Design review of an antibody Fv against a DUF2997 domain-containing protein

The target is a DUF2997 domain-containing protein from the Microgenomates group.

Target sequence: MADKITIIIHTERGEQTIVVDARVAGCLADGAFDAYEALYDGHGKLLNSRSEGVAGDLAKAGDVLRSVFNEVVYQAPQPPQKP

Starting Fv, with heavy (HC) and light (LC) chains each numbered sequentially: VH: QVQLQESGPGLVKPSETLSLTCTVSGGSISESRHYLGWIRQPPGKGLEWIGSIRKSGRTYYNPSLKSRVTISVDTSKNQFSLKMNSMTAADTAVYYCARSDPRFFFPNGPILAQWFDYWGQGTLVTVSS VL: QSALTQPPSVSGAPGQRVAISCTGSSANIVDGGYVHWYQQLPRTAPKLLIYGNNNRPSGVPDRFSGSQSGTSASLVITGLQPEDEADYFCQSGGDGRFINVFGTGTKVTVL

All structures and binding outcomes here are computed predictions, and none has been checked by experiment.

Round 1 makes the edit HC F104Y in CDR-H3, and predicted affinity is essentially unchanged. The starting design has no reliable docked position, while in the variant HC Tyr104 rests against target Pro79 and Pro80. Aromatic rings suit proline surfaces, but this contact brings no net gain, and the starting design remains the template.

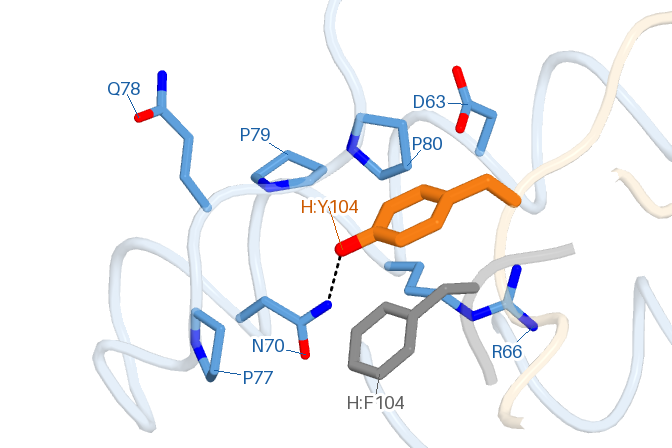
HC F104Y near target Pro79 and Pro80, with the old side chain in gray, the new one in orange and target residues in blue. Throughout, dashed lines are the polar contacts of just the one model drawn; the text goes by what most predictions agree on, which may be fewer bonds.

Round 2 pairs HC R58M in CDR-H2 with LC Y51F in the framework, and the variant underperforms the template in silico. The edits remove a positive charge and a hydroxyl, but neither design docks convincingly, so contacts cannot explain the loss.

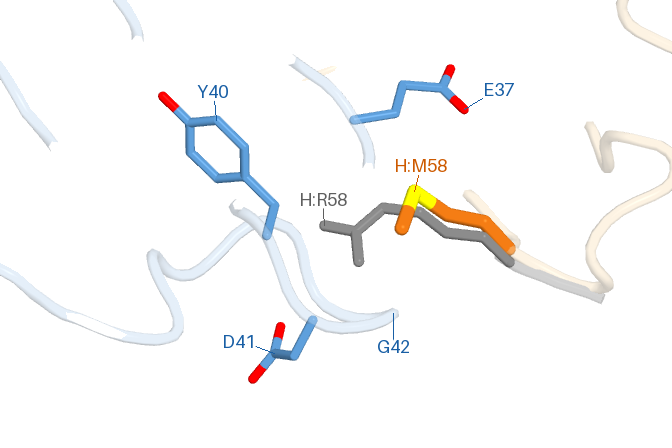
HC R58M with target Glu37, Tyr40, Asp41 and Gly42, the old binder overlaid on the new pose.

Round 3 tries HC Y35W in CDR-H1 and HC N108S in CDR-H3. Predicted affinity is lower. A larger ring at one site and a shorter polar group at the other leave the binding mode unresolved.

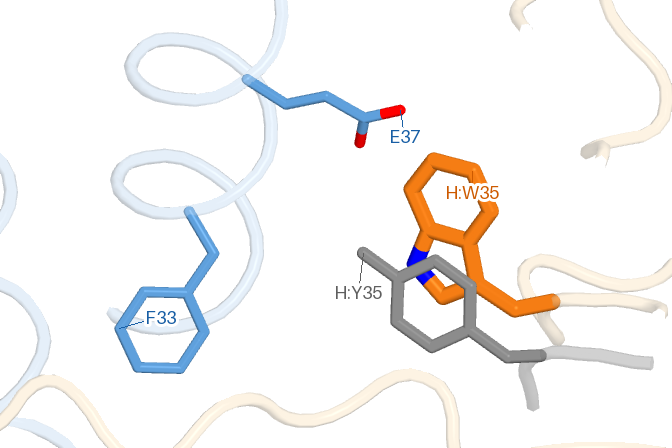
HC Y35W beside target Phe33 and Glu37.

With HC Y60K in CDR-H2 and HC R103S in CDR-H3, round 4 underperforms in silico. In effect a positive charge moves between loops and an aromatic ring is lost, with no trustworthy pose to show which matters.

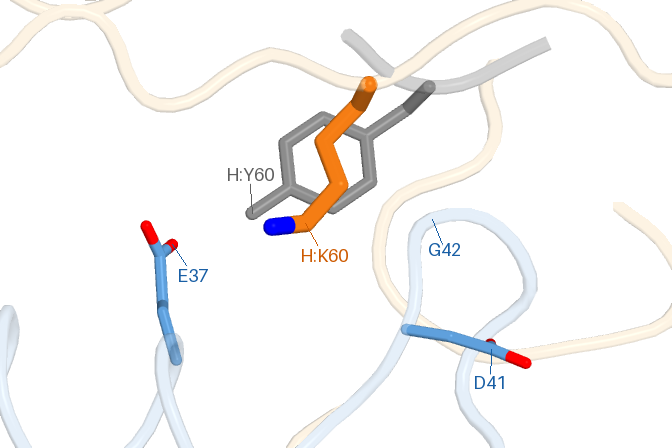
HC Y60K beside target Glu37, Asp41 and Gly42.

Round 5 combines HC R58I with HC F105L in CDR-H3, and predicted affinity falls below the template's. Both new side chains are branched and aliphatic, and neither can be placed on the target with confidence.

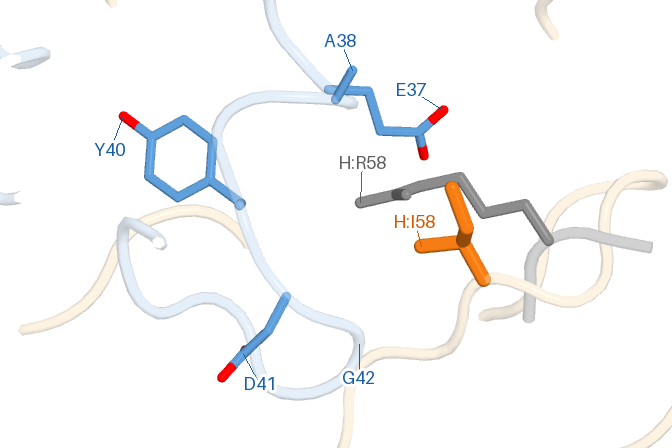
HC R58I with target Glu37, Ala38, Tyr40, Asp41 and Gly42.

In round 6, HC R58Y and the CDR-L1 edit LC G32N give lower predicted affinity, and docking stays uncertain. Designs with methionine, isoleucine or tyrosine at HC 58 have each lost ground, which hints that arginine is useful there, though a second edit was always present.

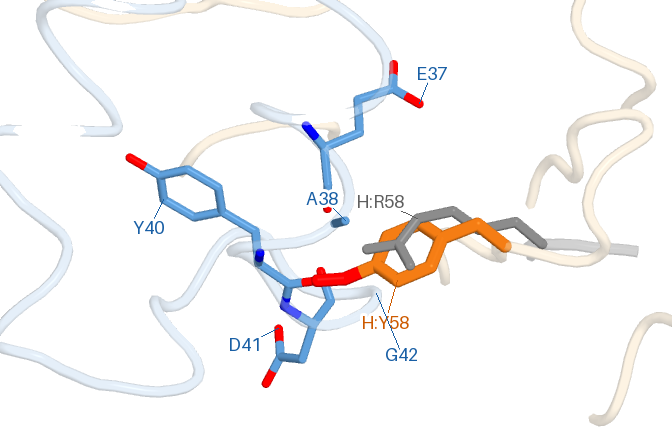
HC R58Y near target Glu37, Tyr40 and Asp41.

Round 7 introduces HC R54L in CDR-H2 and LC G52M in CDR-L2, and the pair underperforms in silico. Both edits add hydrophobic surface, but there is no dependable interface from which to read a cause. The template is still the starting design.

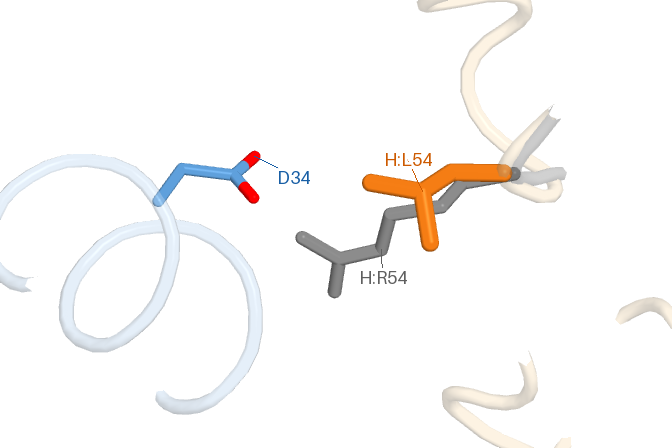
HC R54L and target Asp34, the old binder overlaid on the new pose.

Round 8 makes the single edit LC R97V in CDR-L3, and predicted affinity is far higher. The Fv now settles into a defined pose, with LC Val97 against target Tyr40 and a backbone-to-backbone hydrogen bond to target Gly44. That bond needs no particular side chain, so the likely explanation is fit: compact valine can nestle against the ring and let the backbones meet, where a long, charged arginine may not. This variant becomes the template.

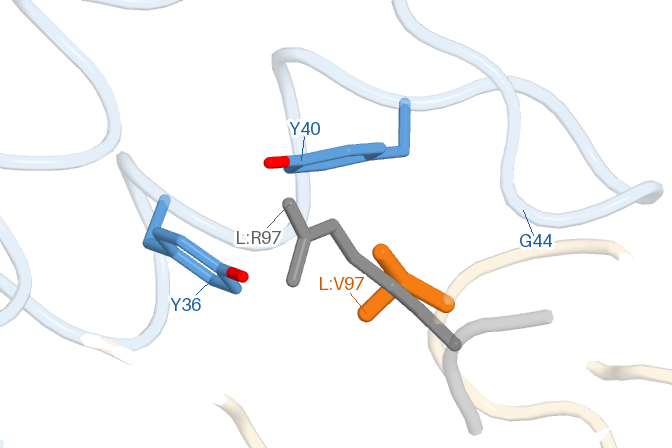
LC R97V with target Tyr36, Tyr40 and Gly44.

Round 9 tests HC F106K in CDR-H3, which underperforms the template in silico. HC Phe106 lies against target Lys60 and Asp63, whereas the lysine only grazes Asp63. The pose shifts and HC Pro110 leaves target Ala59. New salt bridges from HC Arg33 to target Asp30 and Asp34, and packing of HC Phe104 on target Ala32, do not make up the loss. Despite its charged residues, this patch seems to prefer a broad nonpolar face, and target Lys60 may repel another lysine.

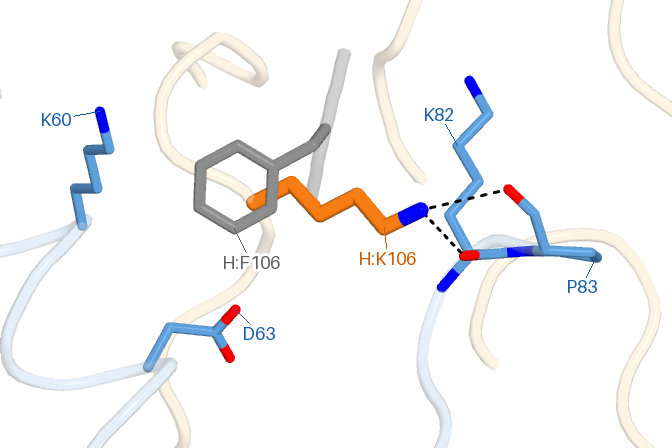
HC F106K with target Lys60, Asp63, Lys82 and Pro83.

Round 10 brings together HC R54P and LC V97G, and predicted affinity is much lower. HC Arg54 packs on target Phe33 and Glu37 and forms salt bridges with Asp34 and Glu37, while proline keeps only a marginal touch on Glu37. LC Gly97 retains neither the packing on target Tyr40 nor the bond to Gly44. As the pose moves, HC Arg33 and HC Lys55 reach target Asp30, but HC Tyr35 loses target Phe33 and HC Arg58 loses its backbone partners, target Glu37 and Tyr40. Either edit could account for the drop.

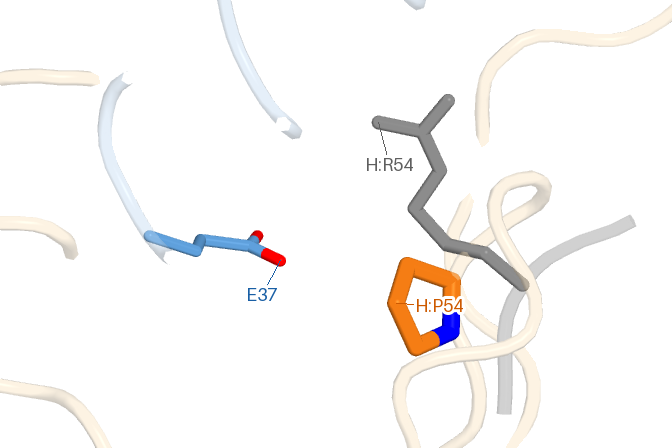
HC R54P and target Glu37, the old binder overlaid on the new pose.

Round 11 edits CDR-H2 with HC S56T and HC Y60F, and the result outperforms the template in silico. HC Thr56 brushes target Glu37, where serine had no stable contact. HC Phe60 gives up the tyrosine's hydrogen bond to Glu37 but keeps its packing on target Glu37 and Gly42 and extends it to Gly44. HC Arg58 also gains a hydrogen bond to the backbone of target Asp41. A closer fit to the glycine-rich loop may outweigh the lost hydroxyl, though the edits cannot be credited separately. Both enter the template.

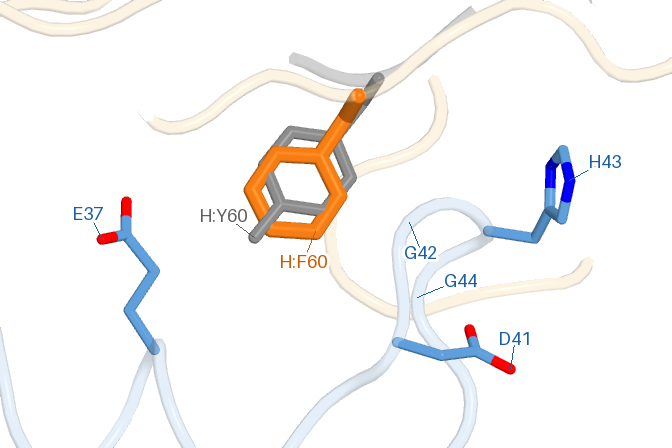
HC Y60F with target Glu37 and the loop from Asp41 to Gly44.

For round 12 the edits are HC Y35F and, in CDR-L3, LC F98G. Predicted affinity is far lower, and the defined pose disappears. In the template, HC Tyr35 packs on target Phe33 and hydrogen-bonds to Glu37, while LC Phe98 covers target Tyr36, Glu37 and Tyr40. Losing the hydroxyl and the whole ring together probably strips too much from this helix face.

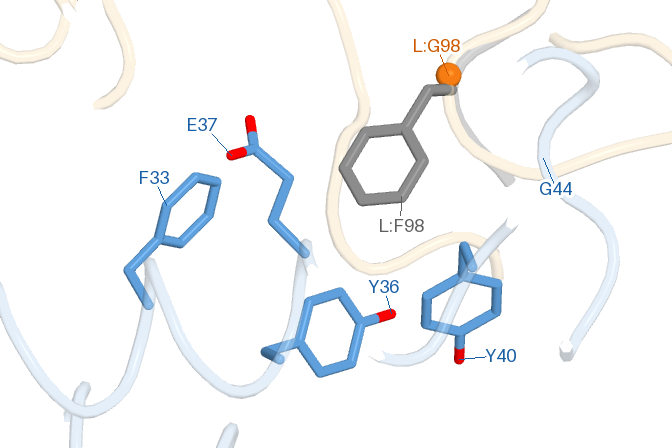
LC F98G with target Phe33, Tyr36, Glu37 and Tyr40, the variant overlaid on the earlier design's pose.

Round 13, with LC V97L and LC F98L, underperforms in silico by a wide margin and yields no credible pose. The original residues both pack on target Tyr36 and Tyr40, and LC Val97 supplies the backbone bond to target Gly44. Since the leucines are also hydrophobic, shape appears to matter: leucine reaches farther than valine and lacks phenylalanine's flat face. The two effects cannot be separated.

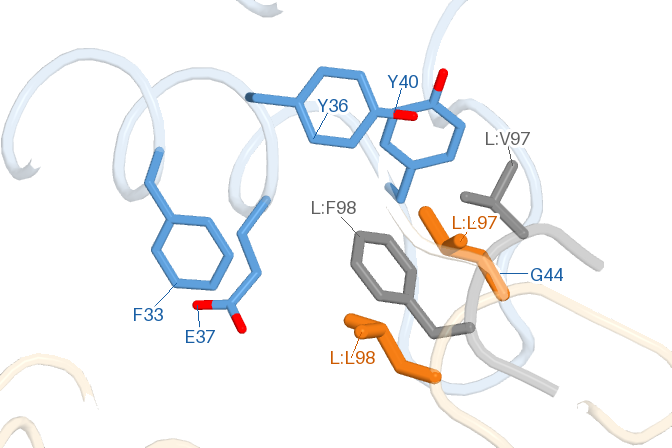
LC V97L and LC F98L with target Tyr36, Glu37, Tyr40 and Gly44.

Round 14 applies HC P102Y in CDR-H3 and LC I99L in CDR-L3, and predicted affinity is higher. HC Tyr102 packs on target Phe33, as the proline did. LC Leu99 only skims target Gly42 and His43, whereas isoleucine packed on His43. The visible gain lies at HC Arg103, which now forms a salt bridge with target Asp63, packs on Gln78 and hydrogen-bonds to the backbone of Pro79. Removing the neighboring proline may free the loop to place this arginine, although neither edit is tested alone. Both are carried into the template.

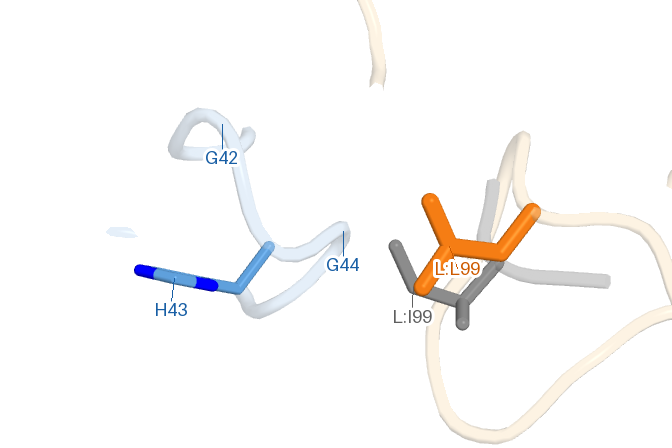
LC I99L with target Gly42, His43 and Gly44.

Round 15 tries HC P110W in CDR-H3 with LC N54F in CDR-L2, and performs about level with the template in silico. HC Pro110 sits on target Gly56 and Ala59, while tryptophan lies on Lys60 and Asp63, and HC Phe106 loses its packing on that helix. LC Phe54 packs on target Lys82 and Pro83, where asparagine just reached Pro83. The larger rings seem to trade one contact for another, and the template stays as it is.

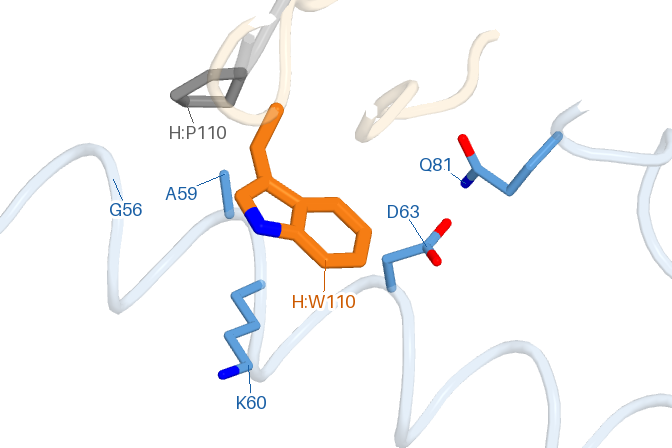
HC P110W with target Gly56, Ala59, Lys60 and Asp63.

Round 16 combines HC R58I with LC G96E in CDR-L3. Predicted affinity is much lower, and the Fv no longer docks reliably. HC Arg58 packs on target Glu37 and hydrogen-bonds to the backbone of Glu37, Tyr40 and Asp41, bonds an isoleucine side chain cannot make. LC Gly96 lies just within reach of target His43, Gly44 and Lys45, so glutamate may crowd that loop. Either could be responsible.

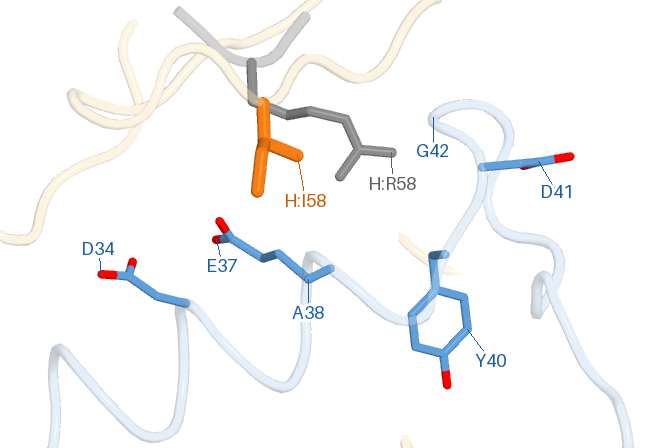
HC R58I with target Asp34, Glu37, Tyr40 and Asp41.

The best design overall is the template from round 14, carrying HC S56T, HC Y60F, HC P102Y, LC R97V and LC I99L. Its modelled interface is confident, and it far outperforms the starting design in silico.

Final sequence: VH: QVQLQESGPGLVKPSETLSLTCTVSGGSISESRHYLGWIRQPPGKGLEWIGSIRKTGRTFYNPSLKSRVTISVDTSKNQFSLKMNSMTAADTAVYYCARSDYRFFFPNGPILAQWFDYWGQGTLVTVSS VL: QSALTQPPSVSGAPGQRVAISCTGSSANIVDGGYVHWYQQLPRTAPKLLIYGNNNRPSGVPDRFSGSQSGTSASLVITGLQPEDEADYFCQSGGDGVFLNVFGTGTKVTVL

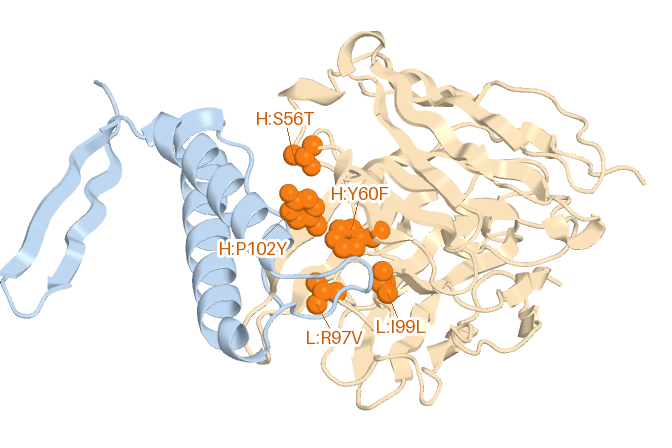
The final complex, with the target in pale blue, the binder in pale orange and side chains that differ from the start as orange spheres.

The predictions favor a binder that covers the target helix bearing Phe33, Tyr36, Glu37 and Tyr40 and follows the loop beyond it. The clearest preference is a compact valine at LC 97, next to aromatic LC Phe98 and with small LC Gly96 on its other side. Target Phe33 takes rings from HC Tyr35, HC Tyr102 and HC Phe104. The acidic edge suits hydrogen-bond donors, with HC Tyr35 on target Glu37, HC Arg54 on Asp34 and Glu37, and HC Arg58 on the nearby backbone. At HC 60, a ring without a hydroxyl serves.

On the target's other contacted helix, the models favor nonpolar HC Phe106 over Ala59, Lys60 and Asp63, with HC Arg103 bridging Asp63 and the C-terminal tail. They disfavor lysine at HC 106 and arginine at LC 97. On the weaker evidence of paired edits, they also argue against replacing HC Arg54, HC Arg58 or HC Tyr35, and against glycine or leucine at LC 97 and 98. Added bulk at HC 110 and LC 54 together brings no predicted gain.